# A nanobody against the SRCR domain of human lysyl oxidase homolog 3

Target sequence: VRLKGGAHPGEGRVEVLKASTWGTVCDRKWDLHAASVVCRELGFGSAREALSGARMGQGMGAIHLSEVRCSGQELSLWKCPHKNITAEDCSHSQDAGVRCN

Starting nanobody, numbered sequentially along the chain: QVQLQESGGGLVQPGGSLRLSCAASGRTISDNNMSWFRQAPGKEREFVAVAHAIGGRTFYADSVQGRFTVSRDDAKNTVYLQMNSLKPEDTAVYYCAILLRDSDGEYDLYWGQGTQVTVSA

The two are predicted to dock like this:
């Protein structure tokens, strides 16, 4: 997982690696539990905010994940229940982001 | 090129304490978040604690909250993890990590070599 586009460390658009290709996460069901998983995976410790509507900018290319439903205790975003389908009705105007503490 | 060297691991009985140190060289750590992760055999590496560079904020995994304390001494270029009330579940290789900005402008973690902590009767 990586963060793109933020002005500060620990904020940005969430991107995940699938089959050697970076892609974005659709903001459907995106919440603070999922943001916490991302922020811990990157070593920030905790999340302050889950961002929707591409508030950290739109990505390009694939959208790899949708409807990510984390408990908040998962070790990586890929361990959260999710749709493996790249949602055809998601667009990069719906790219998920985080602001870590 | 930064190098991180962990030390202070060892064998300890349940309920005991250890203090880990992570000495950095090749770069000052004053502007960088410093974190601890651990990896038990057969498990994925997991976040333990972080000491933020500015503001002095610290954050902990729920499993260690109240038992572990991370601290930093920027003048000595060193970060510490005080581990109290140790449990067998804390047995792992503990890694120090520094958050750096790479050449593409992305933040990524750079890892030390790890130190073994074993908690057993």
């Amino acid at each position: 997982v990586r963060l793109k586009g933020g002005a500060h460390p620990g904020e940005g658009r969430v991107e995940v690696l699938k089959a050697s290709t970076w892609g974005t996460v659709c903001d459907r069901k995106w919440d603070l539990h999922a943001a916490s998983v991302v922020c811990r995976e990157l070593g920030f410790g905790s999340a302050r905010e889950a961002l929707s509507g591409a508030r950290m900018g739109q990505g390009m290319g694939a959208i790899h994940l949708s409807e990510v439903r984390c408990s908040g205790q998962e070790l990586s975003l890929w361990k959260c229940p999710h749709k493996n389908i790249t949602a055809e009705d998601c667009s990069h105007s719906q790219d998920a982001g985080v602001r870590c503490n | 090129q930064v190098q991180l060297q962990e030390s202070g691991g060892g064998l300890v009985q349940p309920g005991g304490s250890l203090r880990l140190s992570c000495a950095a060289s090749g770069r000052t750590i004053s502007d960088n978040n410093m974190s601890w992760f651990r990896q038990a055999p057969g498990k994925e590496r997991e976040f333990v604690a972080v000491a933020h560079a500015i503001g002095g904020r610290t954050f902990y995994a729920d499993s260690v909250q109240g038992r572990f304390t991370v601290s930093r001494d920027d003048a000595k270029n060193t970060v510490y993890l005080q581990m109290n009330s140790l449990k067998p579940e804390d047995t792992a290789v503990y890694y120090c990590a520094i958050l750096l900005r790479d050449s593409d402008g992305e933040y990524d973690l750079y890892w030390g070599q790890g130190t073994q902590v074993t908690v057993s009767a």

Every structure described here, and every gain, loss or neutral effect, was computed rather than measured.

## CDR2 and CDR3 positions near the target's F44

Round 1 tested H52F in CDR2, where the histidine hydrogen-bonded to the backbone of the target's F44 and lay against its N101. The model suggested that H52F left affinity lower than in the starting design, which remained the incumbent. No reliable binding pose emerged. Phenylalanine has no ring nitrogens, so losing the hydrogen bond was a plausible cause.

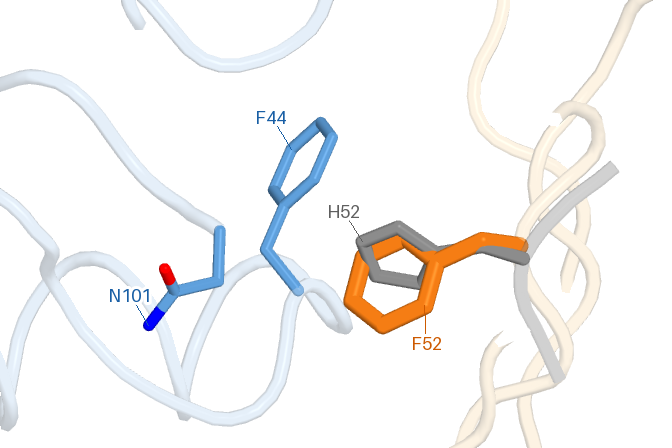
H52F beside the target's F44 and N101, with the old side chain in gray, the new one in orange and target residues in blue. Here and below, any dashes link polar atoms that lie close in one sampled model; the text counts only contacts that most of the models share.

Round 2 made D108Q in CDR3, at an aspartate with no persistent target contact. The computed effect on binding was neutral, and the substitution was not kept. Glutamine made no lasting contact either, so the charge here seemed to matter little in this design.

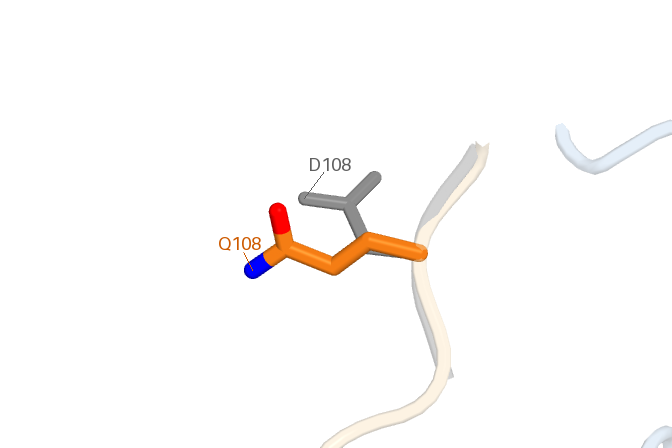
D108Q, with no target residue near enough to be drawn.

Round 3 introduced L99R at a CDR3 leucine that rested on the target's F44. Modeling suggested that the binder lost a great deal of affinity, and arginine was dropped. The variant could not be placed on the target with confidence. A long, charged side chain probably suited this hydrophobic contact poorly.

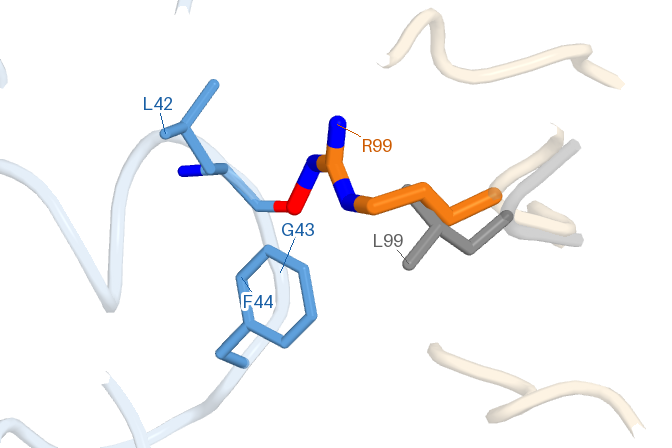
L99R beside the target's L42, G43 and F44.

## CDR3 along the target's N-terminal strand

Round 4 tried Y107Q, replacing a tyrosine that leaned on the target's P9. The variant was predicted to bind more tightly and became the incumbent. Q107 paired backbone to backbone with the target's L3, packed against L3 and P9, and hydrogen-bonded to the backbone of G10 and E11. Elsewhere, the binder's R101 reached the backbone of the target's G6 and its E106 met the target's R2, while its D62 lost a hydrogen bond to the target's Q73. The slimmer, polar side chain may have let CDR3 settle against the strand.

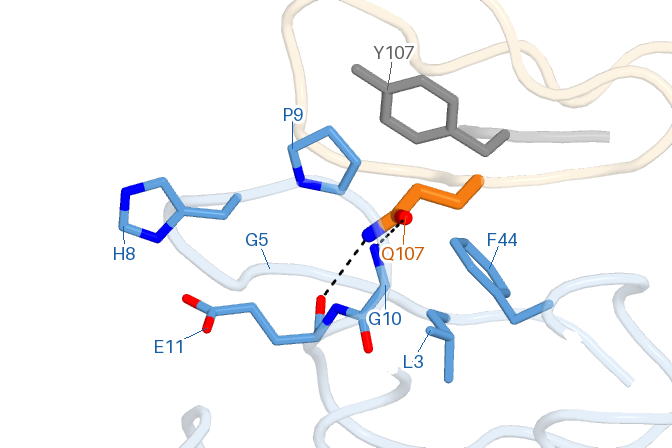
Y107Q among the target's L3, P9, G10 and E11.

Round 5 made E106G. The glutamate had packed against the target's R2 and K4 and formed a salt bridge with R2. E106G was a predicted improvement for binding and was carried forward. Glycine only grazed the target's L3 and K4, and the bond from the binder's R101 to G6 disappeared, so the contacts did not explain the gain. Glycine may have allowed a more comfortable loop conformation.

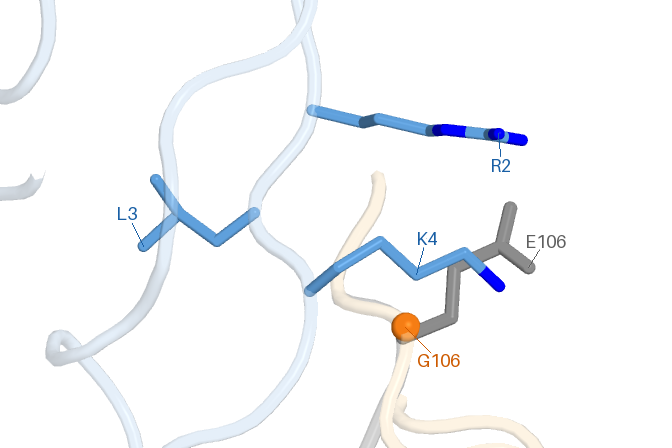
E106G beside the target's R2, L3 and K4.

## The target's L42–S46 stretch and N101

Round 6 tested L99I at the leucine lying on the target's F44. The model suggested that affinity fell below the incumbent's, and leucine stayed. Isoleucine touched both G43 and F44 of the target, and the binder's R101 regained its bond to G6. Since contacts were added, the cost may have come from shape: isoleucine branches closer to the backbone than leucine does.

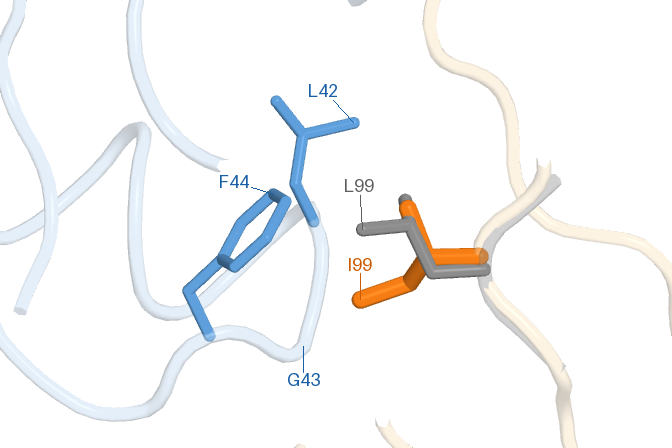
L99I beside the target's L42, G43 and F44.

Round 7 introduced F59L in CDR2, where the ring covered the target's G45, S46 and N101. The computed effect on binding was about nil, and the incumbent stood. Leucine reached only G45, and the bond between the binder's R101 and the target's G6 again appeared. The ring's wider coverage apparently added little.

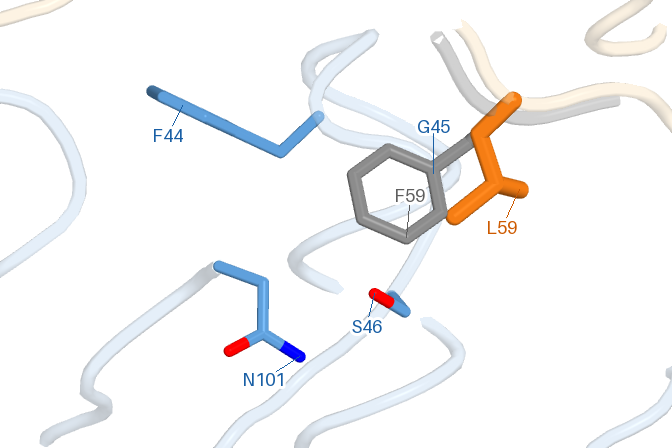
F59L beside the target's G45, S46 and N101.

Round 8 made R57S, at a CDR2 arginine that just brushed the target's N101. Modeling suggested that the binder gained affinity, and the variant became the incumbent. Serine had no consistent target contact, so no new interaction accounted for this. Removing a long, charged side chain that did little at the interface may itself have helped.

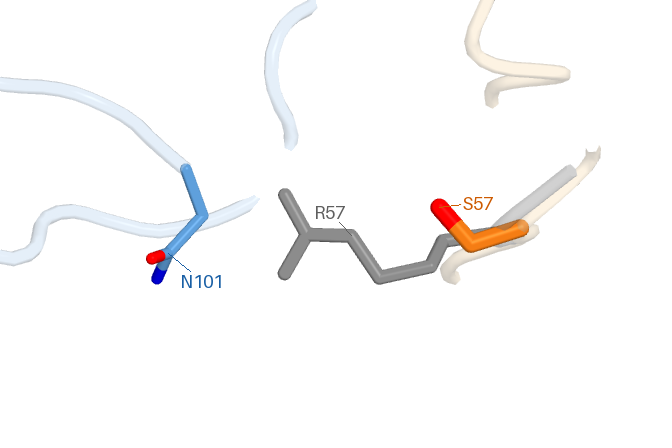
R57S near the target's N101.

Round 9 tried L109F at a CDR3 leucine packed against L42, a helix residue of the target. The variant was expected to bind far less tightly than the incumbent and was set aside. It yielded no trustworthy pose. The rigid ring was probably too bulky for the space that leucine filled.

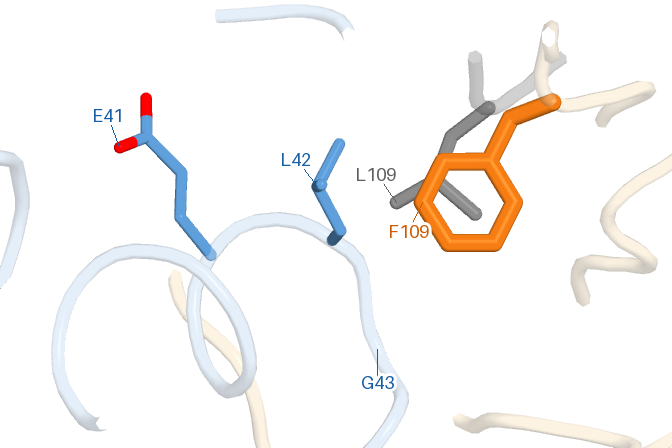
L109F beside the target's E41, L42 and G43.

## CDR3 positions 106–109 and CDR2 position 59

Round 10 combined Q107W and D108Q. Q107 had paired with the backbone of the target's L3, packed on L3 and P9, and bonded to the G10 and E11 backbone, while D108 lightly touched the target's V1, R2 and L42. Together the substitutions were a predicted improvement, and both were kept.

W107 preserved the L3 pairing and the P9 contact but gave up the bonds to G10 and E11, and Q108 packed against R2. The binder's D102 and D104 formed salt bridges with the target's R2, and D104 gained a backbone hydrogen bond to its K4. Aromatic rings sit well on proline, and the loop's acids now seemed better matched to the basic strand. Neither substitution could be credited alone, since the neutral D108Q of round 2 had been made in a different loop sequence.

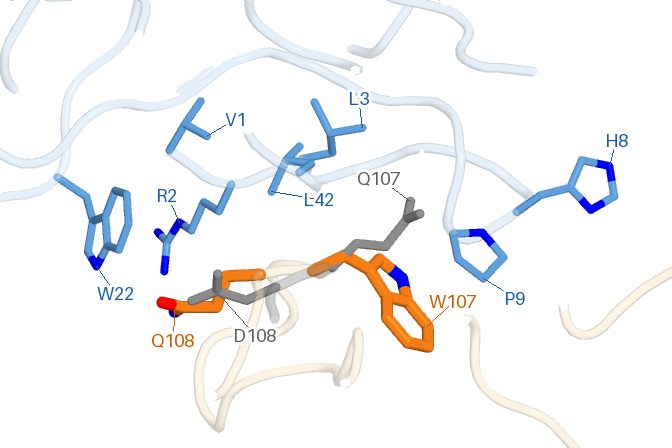
Q107W and D108Q beside the target's V1, R2, L3, P9 and L42.

Round 11 paired F59Y with L109Y. F59 had rested on the target's G45 and S46, and L109 on its L42. The model suggested that affinity ended up far lower, and neither substitution was kept. No dependable pose was found. Round 9 made a ring at position 109 the likelier cause, although this pair could not separate the two.

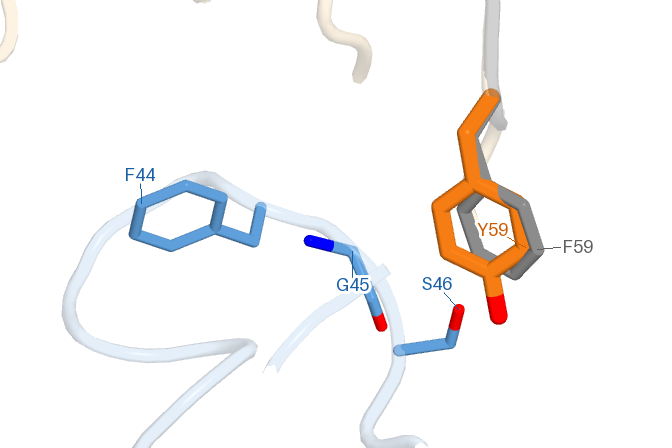
F59Y near the target's F44, G45 and S46, with the variant laid onto the earlier design's pose.

Round 12 tested W107Y, where tryptophan paired with the backbone of the target's L3 and lay on its P9. The computed effect on binding was roughly neutral, and tryptophan stayed. Tyrosine maintained both interactions, so either ring appeared adequate. Because glutamine had outperformed tyrosine in round 4, the preference here probably depended on neighboring residues, which had since changed.

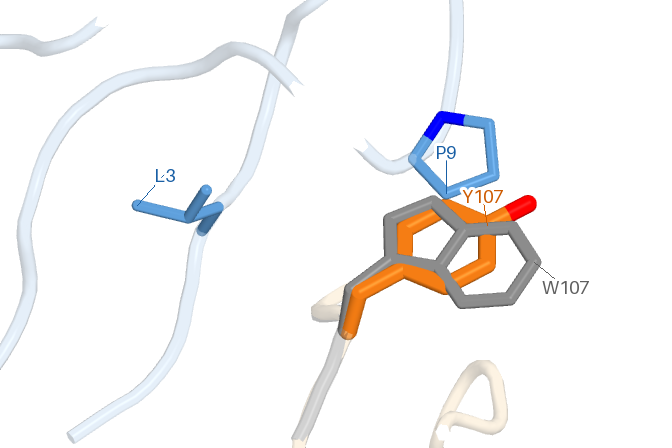
W107Y beside the target's L3 and P9.

Round 13 introduced G106T at the glycine that skimmed the target's R2, L3 and K4. Modeling suggested a large loss of affinity, and glycine was retained. Threonine packed against R2 and hydrogen-bonded to K4. The binder's G105, R101 and F37 also gained contacts with the target's G5, G6 and E41, respectively. However, the binder's D102 and D104 lost their salt bridges to R2, and D104 lost its backbone bond to K4. As glycine had also beaten glutamate, a side chain here probably pushed the loop into a less favorable shape.

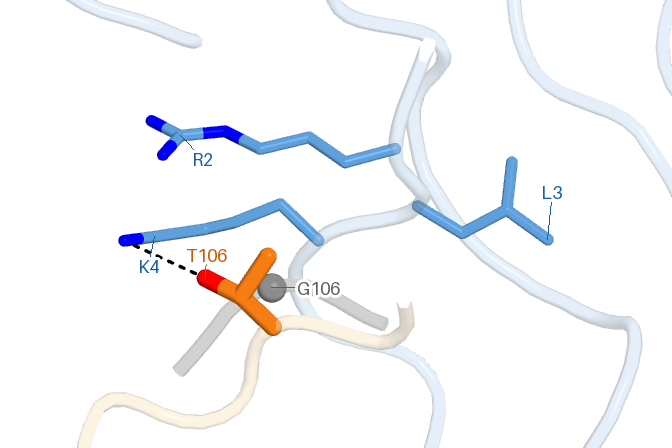
G106T beside the target's R2, L3 and K4.

## Packing around the target's L42, G43 and F44

Round 14 made L109A, shortening the leucine that met the target's L42. The variant was predicted to bind much less tightly than the incumbent and was discarded. Alanine still touched L42, and the binder's framework F37 picked up the target's E41. A lone methyl group likely buried too little hydrophobic surface to stand in for leucine.

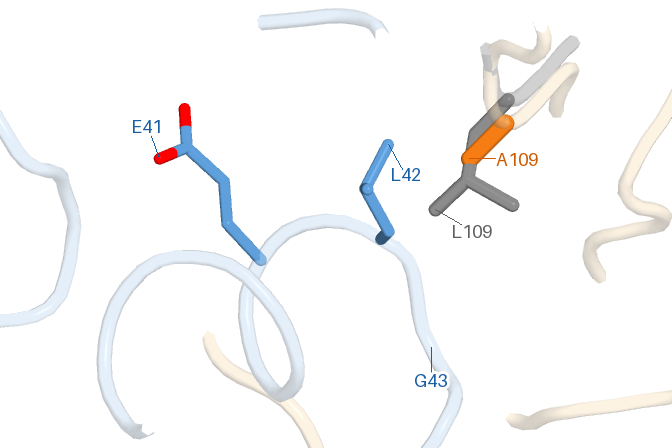
L109A beside the target's E41, L42 and G43.

Round 15 tried L109T at the same leucine against the target's L42. This was a predicted setback, though milder than alanine's, and leucine stayed. Threonine packed on L42 and hydrogen-bonded to its backbone, and the binder's F37 again touched the target's E41. The added bulk and polar bond may have offset part of the loss. Taken with the aromatic variants, this pointed to a site that needed a medium-sized hydrophobic side chain.

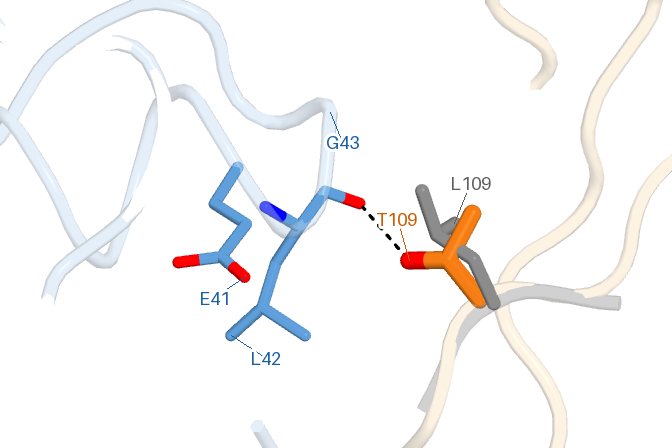
L109T beside the target's E41, L42 and G43.

Round 16 tested L99V at the leucine contacting the target's F44. The model suggested lower affinity, and the incumbent was unchanged. Valine still reached F44, while the binder's S35 and F37 gained contacts with the target's G43 and E41, respectively. Like isoleucine, valine branches next to the backbone, and it probably could not reproduce leucine's fit.

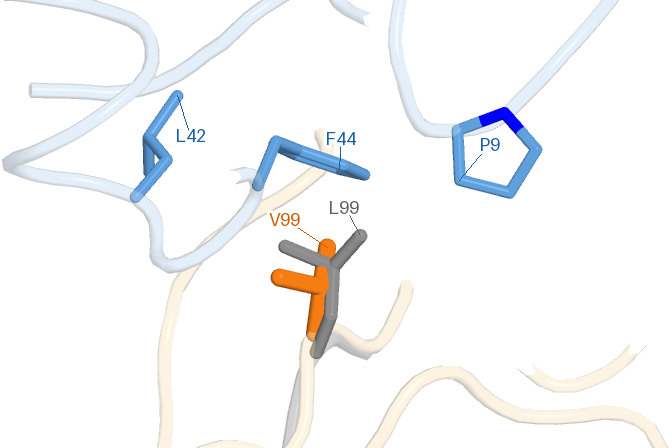
L99V beside the target's P9, L42 and F44.

Round 17 combined V50T and F59Y in CDR2. V50 had packed on the target's G43, and F59 on its G45 and S46. The computed effect on binding was unfavorable, and both were dropped. T50 still touched G43 and added a hydrogen bond to its backbone, while Y59 lay against the target's N101 instead of G45 and S46. The binder's F47 lost the target's G45, and its H52 lost hydrogen bonds to the backbone of the target's F44 and N101. The new hydroxyls may have displaced this face of the binder, but neither substitution was tested alone.

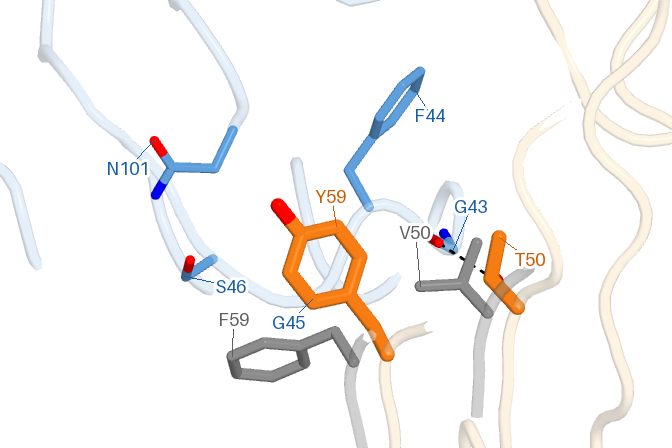
V50T and F59Y beside the target's G43, F44, G45, S46 and N101.

## The assembled interface

The best design overall was the incumbent from round 10, which differed from the start by R57S, E106G, Y107W and D108Q. It was predicted to bind far better than the starting nanobody, with a confidently modeled interface.

Final sequence: QVQLQESGGGLVQPGGSLRLSCAASGRTISDNNMSWFRQAPGKEREFVAVAHAIGGSTFYADSVQGRFTVSRDDAKNTVYLQMNSLKPEDTAVYYCAILLRDSDGGWQLYWGQGTQVTVSA

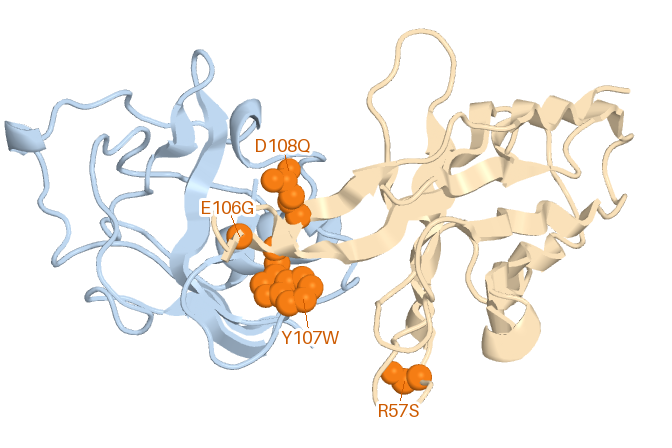
The final complex, with the target in pale blue, the binder in pale orange and side chains that differ from the start as orange spheres.

The predictions favored a binder that gripped two parts of this target. On the L42–S46 stretch, they favored leucine at binder position 109 against L42, leucine at 99 against F44, and histidine at 52 to bond to the backbone of the target's F44 and N101. The binder's F37, F47 and V50 packed around G43, and position 59 accepted either phenylalanine or leucine over G45. Nearby, the framework's E44 and E46 lay against the target's L75, with E44 also touching K79.

Along the N-terminal strand, the favored arrangement had the binder's D102 and D104 facing the target's R2 and K4, glycine at 106, and Q108 against R2. Tryptophan or tyrosine at 107 rested on P9 while its backbone paired with L3. At the edge of the interface, serine was preferred to arginine at 57.

The predictions argued against rings or small residues at 109, arginine or β-branched residues at 99, phenylalanine at 52, glutamate or threonine at 106, and hydroxyls added at 50 and 59 together. Extra contacts were an unreliable guide, since several variants gained them and still lost predicted affinity.